Editing a minibinder against a putative alkylmercury lyase

The starting design was a 67-residue minibinder that laid two helices across a largely loop-built surface of its target, a putative alkylmercury lyase from Actinomycetota.

Target sequence (possibly a single domain): MEITLLYFDGCPNWKVADQRLQLLAAEHRELTVIHQLVETPEQAIDVGFFGSPSLQLNGADLFAEPDSQVGLACRRYNTPDGYEGAPTLSQLRAALAVE

Starting binder: NEDEEWALRDTYETVMNILSKGFSKEEIRRKARVLRYGYLTYVRQYRLSERVKRRMREMIEELERLA

Modelled complex:
């Protein structure tokens, strides 16, 4: 299972998401994490980038909402603890259907 | 409001993160351009007061002046 972590390099939040994904990949050998840099509006449109970080499986954003918009900003995630810059570990487990 | 707090905090933290990484002046200019696109994304996505929008632009301009 290949999970694509889309990000822009100035964003501090993608490293938090990557850390959490690496913990899951250590627990679940079927997970492979791919990093993909997005730096232009054209790239963001092409890949459906909803902000940094974004996580995609088979080209589909794992946390897309009806109001998600393509854009080159840090992404705000609604978590049980409030707004954060990355999904929680529990949210990642649920989205990826892993323990 | 929470949208404005997020936009200001995110802009500040992103600028500080860029400055902390030892990027060249050219790299800082490229990253500031990304932040300009991000500013437009925030303005489209959130209802931000003129004071907040001005403060966000000021932070990006400070980054640009260092390049």
């Amino acid at each position: 299972m290949e999970i694509t972590l889309l990000y822009f390099d100035g964003c501090p939040n993608w490293k938090v998401a990557d850390q959490r994904l690496q913990l899951l990949a250590a627990e679940h050998r079927e997970l492979t994490v791919i990093h993909q840099l997005v730096e232009t509006p054209e790239q963001a449109i092409d890949v459906g980038f909803f902000g940094s970080p974004s996580l995609q499986l088979n080209g589909a954003d794992l946390f897309a909402e009806p109001d998600s918009q393509v854009g080159l900003a840090c992404r705000r995630y609604n978590t049980p603890d409030g707004y954060e810059g990355a999904p929680t570990l529990s949210q990642l487990r649920a989205a990826l259907a892993v323990e | 409001n929470e949208d404005e707090e997020w936009a200001l905090r995110d802009t500040y933290e992103t600028v500080m993160n860029i400055l902390s990484k030892g990027f060249s002046k050219e790299e800082i200019r490229r990253k500031a351009r990304v932040l300009r696109y991000g500013y437009l994304t925030y303005v489209r996505q959130y209802r931000l007061s003129e004071r907040v929008k001005r403060r966000m632009r000021e932070m990006i301009e400070e980054l640009e002046r260092l390049a």

Helix 1 ran from the target's Tyr83 and Arg76 toward its Gly10 and Pro12. Helix 2 crossed the target's Phe8 and Glu39 and followed its loop from Gln69 to Cys74. All structures and binding effects described here came from computational prediction, not experiment. Each round edited the baseline, the best design up to that point.

Round 1. Y46N replaced a binder loop tyrosine that lay against the target's Arg76 and hydrogen-bonded to it. Owing to this edit, the predicted complex weakened. The variant could not be placed reliably, but asparagine probably lacked the reach and flat face that suit an arginine partner.

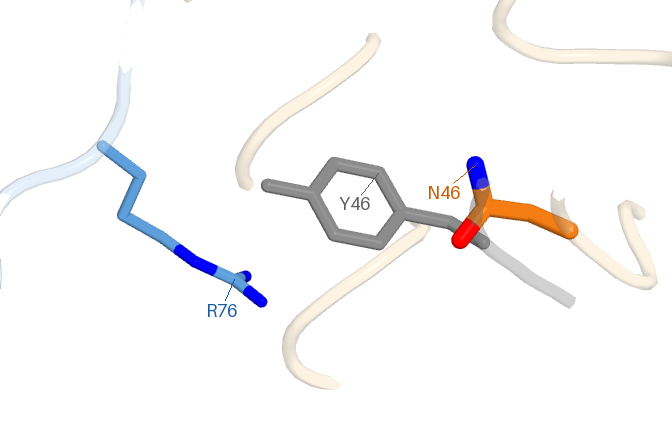
Y46N beside Arg76, with the old side chain gray, the new one orange and target residues blue, as in all the close-ups. In every panel, a dashed line is a polar contact in that particular model; the description keeps to bonds found in a majority of the models.

Round 2. Y37L changed a helix 2 tyrosine resting on the target's Pro41 and Leu72. The variant's modelled grip was looser than before. Leucine kept both partners, and binder Leu35 picked up the target's Phe8, so the contacts did not explain the loss.

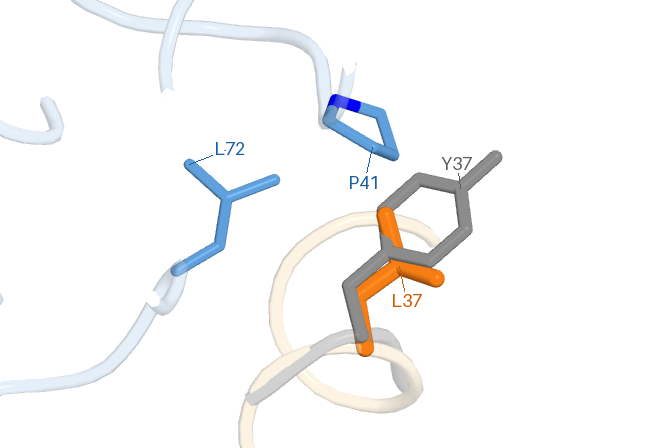
Y37L with the target's Pro41 and Leu72.

Round 3. W6Y, K21R and R44L came together. Binder Trp6 had nestled against the target's Arg76, Tyr83, Glu84 and Gly85, Lys21 sat near the target's like-charged Lys15, and Arg44 hydrogen-bonded to its Gln69 and Val70 backbone. The predicted interface was far poorer than the baseline's. No dependable pose emerged, and no single edit could be blamed.

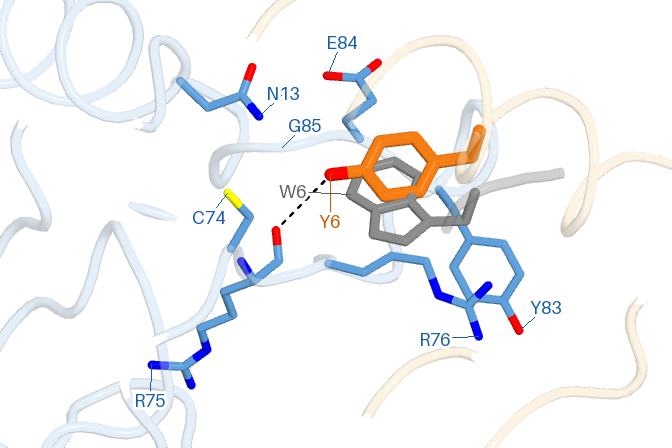
W6Y among target residues including Arg76, Tyr83, Glu84 and Gly85.

Round 4. W6Y was combined with K31Y and Y42F. Binder Lys31 had formed a salt bridge with the target's Asp9, while Tyr42 touched its Ala73 and hydrogen-bonded to its Cys74 backbone. The set was predicted to be strongly unfavorable for binding, and the pose was uncertain. It shrank the ring at position 6 and removed a charge and a hydroxyl, any of which could have mattered.

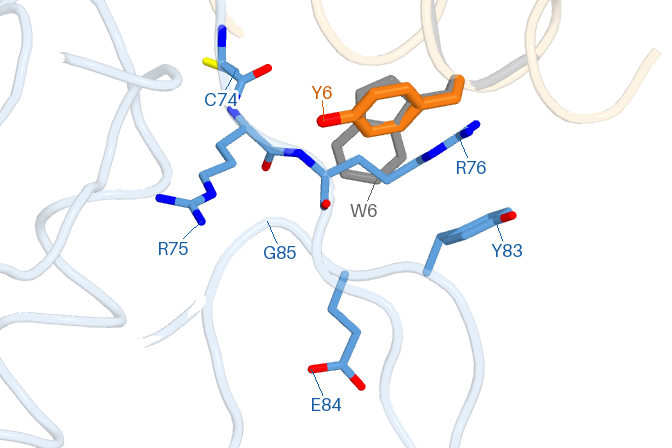
W6Y overlaid on the earlier design's pose, near the target's Arg76, Tyr83, Glu84 and Gly85.

Round 5. Y37A removed the binder ring that covered the target's Pro41 and Leu72. After this edit, the binder showed a loss in predicted affinity. Alanine only grazed Pro41, and although binder Val34 now met Leu72, the hydrogen bonds from Gly38 to the target's Leu72 and from Arg44 to its Gln69 disappeared. A long side chain here probably helped seat helix 2.

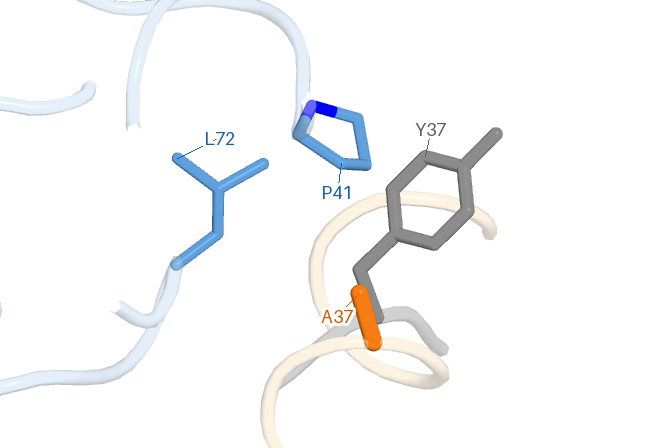
Y37A with the target's Pro41 and Leu72.

Round 6. T41N altered a helix 2 threonine that fitted against the target's Gly71 and Ala73. With asparagine in place, computed binding was weaker than the baseline's. The pose was unreliable, but a longer, more polar side chain may have suited this close approach poorly.

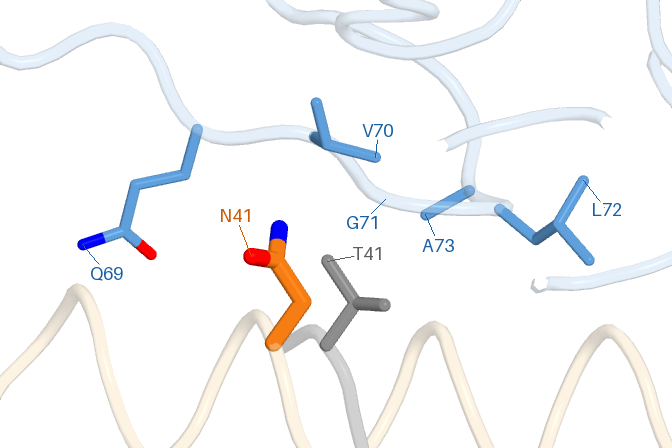
T41N beside the target loop from Gln69 to Ala73.

Round 7. K31Q neutralized the helix 2 lysine paired with the target's Asp9. The predicted complex strengthened greatly, and this became the baseline. Glutamine lay against the target's Asp9 and Gly10 and hydrogen-bonded to the Gly10 backbone. Binder Thr14 gained the target's Pro12, though Glu27 now sat near its acidic Asp9 and Glu39. An amide fitted to the backbone was apparently worth more than an exposed salt bridge, for which water competes.

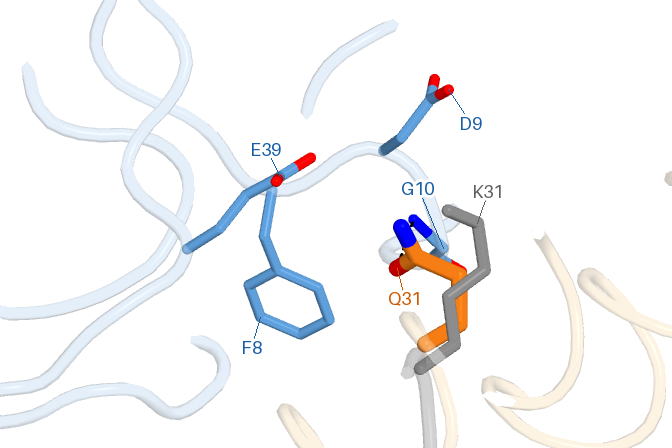
K31Q with the target's Phe8, Asp9, Gly10 and Glu39.

Round 8. N17M replaced a helix 1 asparagine that hydrogen-bonded to the target's Gly10 backbone and touched Pro12. This variant's predicted grip was far looser. Methionine kept Pro12 but lost the bond, and binder Thr14, Ile18 and Gln31 each lost a contact with the same stretch of target. The amide had probably held that region in register.

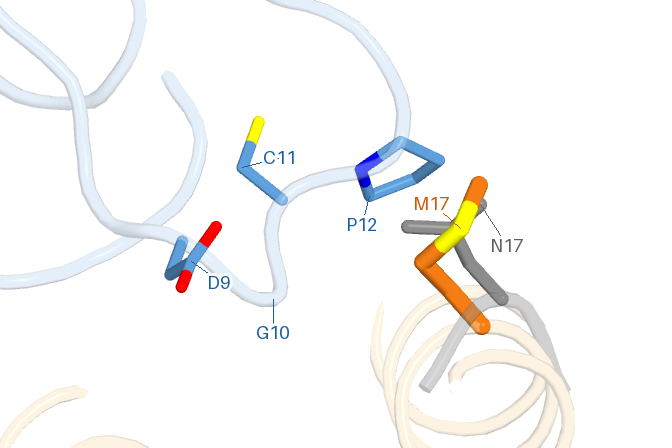
N17M against the target's Asp9, Gly10, Cys11 and Pro12.

Round 9. W6I exchanged the binder tryptophan lying on the target's Arg76, Tyr83, Glu84 and Gly85 for a branched aliphatic residue. The modelled interface was much worse, with no trustworthy pose. This single edit suggested that the broad indole was an anchor, consistent with both W6Y combinations.

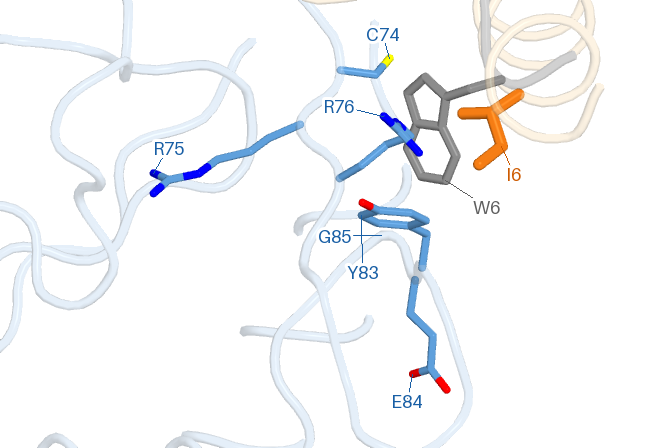
W6I near the target's Arg76, Tyr83, Glu84 and Gly85.

Round 10. Y12R, K21R and V34I were made together. Binder Tyr12 had no persistent target contact, Lys21 lay near the target's Lys15, and Val34 touched its Phe8 and Glu39. The trio was predicted to favor binding and became the baseline. Arg12 also lacked a steady partner, while Arg21, still near Lys15, gained a salt bridge and a backbone hydrogen bond with the target's Asp9. Ile34 additionally reached the target's Leu72, to which binder Thr41 lost a hydrogen bond. This round could not apportion the credit.

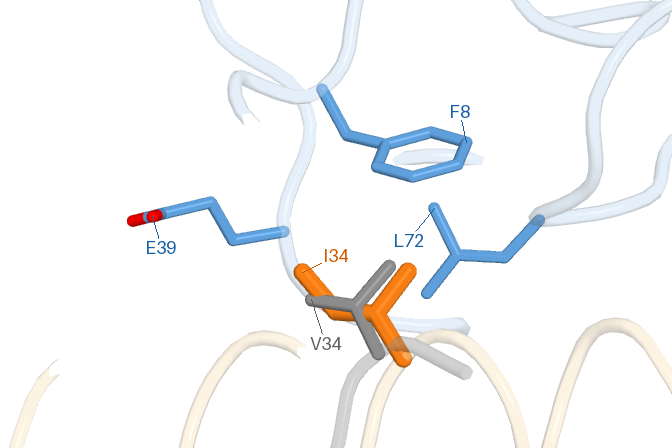
V34I with the target's Phe8, Glu39 and Leu72.

Round 11. Y46N was tried on the new baseline, where binder Tyr46 still leaned on and bonded to the target's Arg76. The edit cost predicted affinity. Asparagine found no lasting partner, and binder Tyr42 lost its bond to the target's Cys74, although Gln45 gained contact with its Gln69. The tyrosine seemed to steady this edge of the interface.

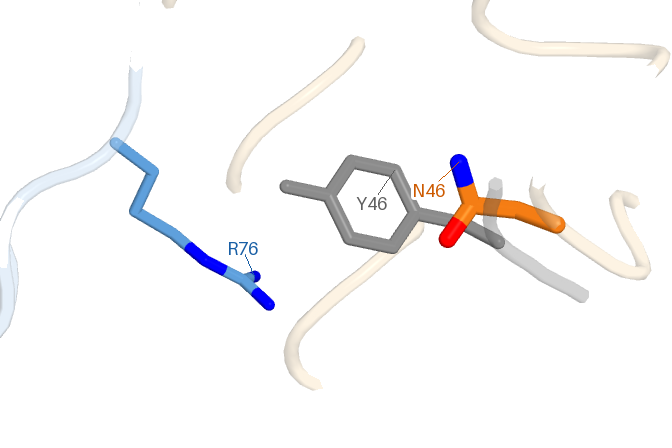
Y46N beside the target's Arg76.

Round 12. I34Y put a large ring where the binder's isoleucine met the target's Phe8, Glu39 and Leu72. With it in place, predicted binding was far weaker. Tyrosine kept Glu39 and Leu72 and bonded to the Glu39 backbone, but left Phe8. Binder Leu35 also lost Phe8, and Gln31 lost its packing against the target's Asp9 and Gly10. The ring was probably too bulky.

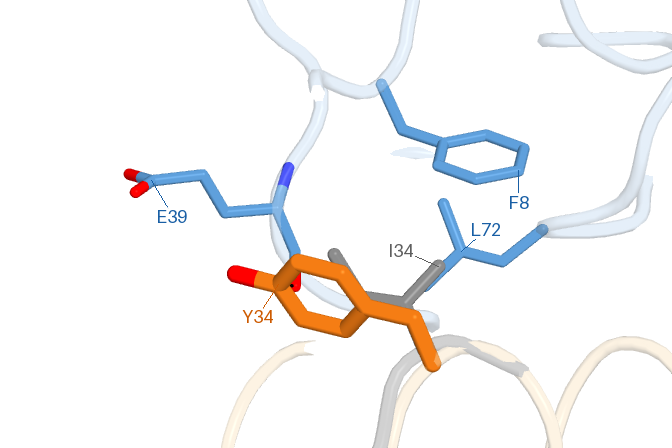
I34Y with the target's Phe8, Glu39 and Leu72.

Round 13. D10Q lengthened and neutralized a helix 1 aspartate touching the target's Cys74. The modelled complex strengthened, and the edit was carried forward. Glutamine kept Cys74 and added a hydrogen bond to the target's Asn13. Binder Thr14 shifted from the target's Phe8 and Pro12 to its Gly10, and Ile34 lost Leu72. Greater reach or the removal of a partly buried charge could have explained the gain.

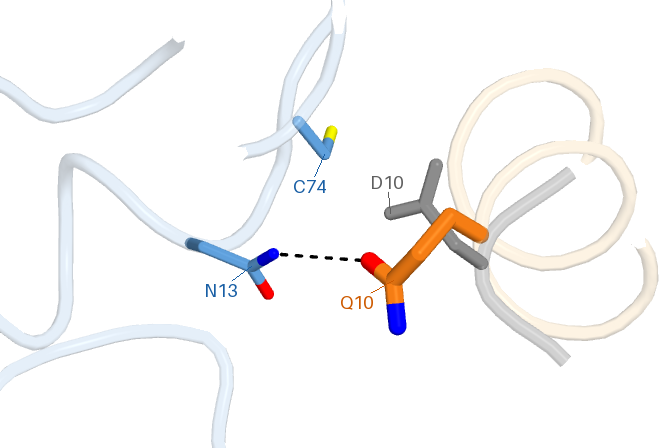
D10Q with the target's Asn13 and Cys74.

Round 14. I34K introduced a positive charge where the binder's isoleucine touched the target's Phe8 and Glu39. The variant's computed grip was looser. Lysine formed salt bridges with the target's Asp9 and Glu39, but gave up Phe8, and binder Arg21 lost its own bridge to Asp9. The new ion pairs apparently did not repay those losses.

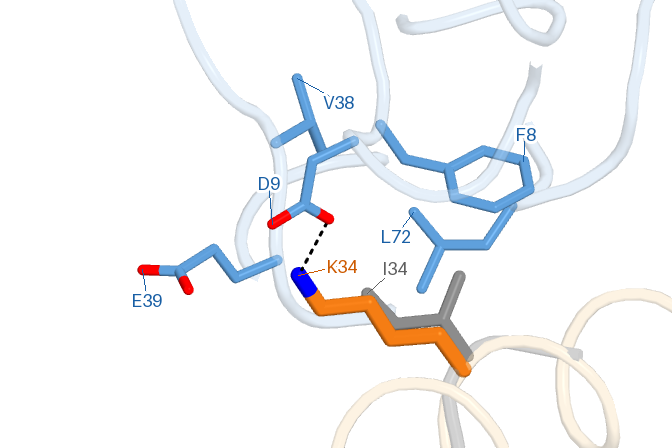
I34K among the target's Phe8, Asp9, Val38, Glu39 and Leu72.

Round 15. Q10M replaced the binder glutamine that touched the target's Cys74 and bonded to Asn13. The predicted interface was about as good as the baseline's, so glutamine stayed. Methionine kept only Cys74, suggesting that a longer, uncharged side chain mattered more than the hydrogen bond.

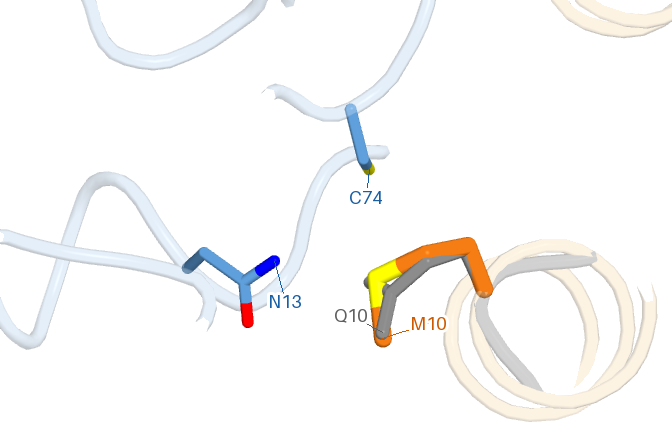
Q10M with the target's Asn13 and Cys74.

Round 16. R12Y reverted a helix 1 residue with no steady target contact. The edit was predicted to be neutral for binding, and arginine stayed. Tyrosine found no regular partner either, so this position probably contributed little in round 10.

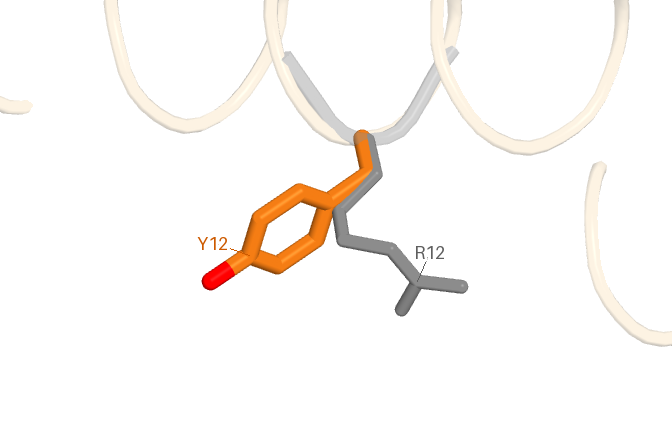
R12Y, with no target residue close enough to be drawn.

Round 17. I34V trimmed a methyl group from the binder isoleucine touching the target's Phe8 and Glu39. Predicted affinity was on a par with the baseline's, which was retained. Valine kept both contacts, and binder Gln31 gained a bond to Glu39. With round 16, this pointed to K21R as the likeliest source of the round 10 gain, although it was never tested alone.

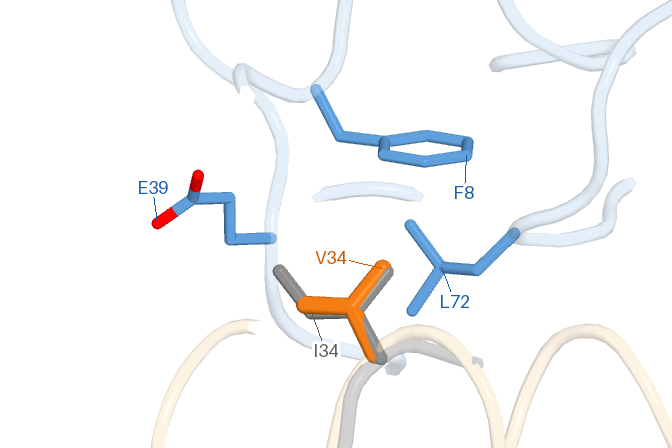
I34V with the target's Phe8, Glu39 and Leu72.

Round 18. Y37R substituted arginine for the binder tyrosine on the target's Pro41 and Leu72. Modelled binding was about the same, and tyrosine was kept. Arginine held both contacts. Since leucine and alanine had fared worse, albeit on an earlier baseline, reach seemed more important than aromaticity.

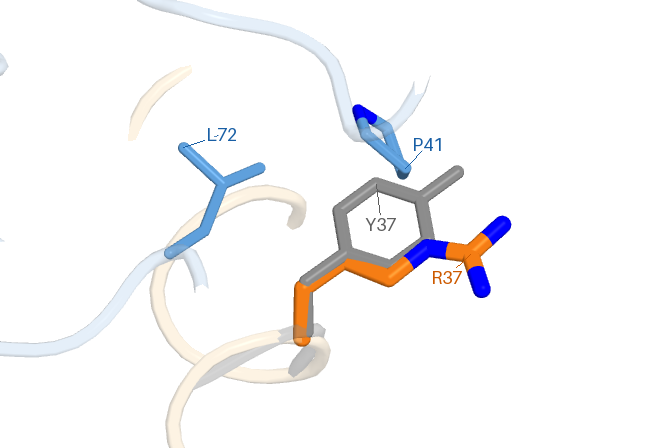
Y37R with the target's Pro41 and Leu72.

Round 19. I18T shortened a helix 1 isoleucine lying against the target's Gly10. The predicted complex held about as before, and the edit was not adopted. Threonine only brushed Gly10, while binder Phe23 gained the target's Asp9, so the isoleucine contact appeared dispensable.

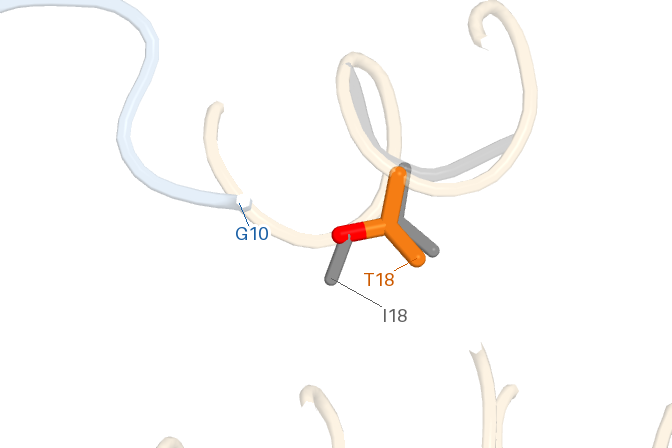
I18T beside the target's Gly10.

The best design was that of round 13, carrying D10Q, Y12R, K21R, K31Q and V34I. It had a confidently modelled interface and was predicted to bind far better than the start.

Final binder: NEDEEWALRQTRETVMNILSRGFSKEEIRRQARILRYGYLTYVRQYRLSERVKRRMREMIEELERLA

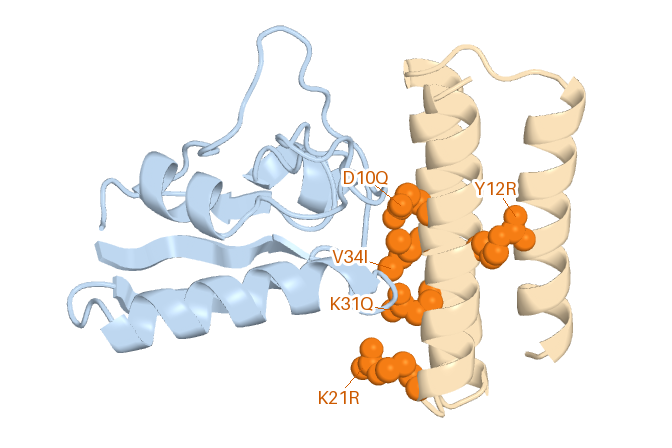
The final complex, with the target pale blue, the binder pale orange and side chains that differ from the start as orange spheres.

For this target, the predictions favored amides at binder positions 17 and 31, both bonding to the target's Gly10 backbone, with Arg21 probably helping at its Asp9. They favored Trp6 and Tyr46 around the target's Arg76, and threonine at 41 against its Gly71 and Ala73. Position 34 needed a compact hydrophobic side chain for the target's Phe8, position 37 a long one over its Pro41 and Leu72, and position 10 a longer, neutral one beside its Cys74. Positions 12 and 18 tolerated the changes tried. The predictions argued against shrinking residues 6, 37 or 46, replacing the amide at 17 with a hydrophobe, and putting a bulky ring or a lysine at 34, even when that added polar contacts.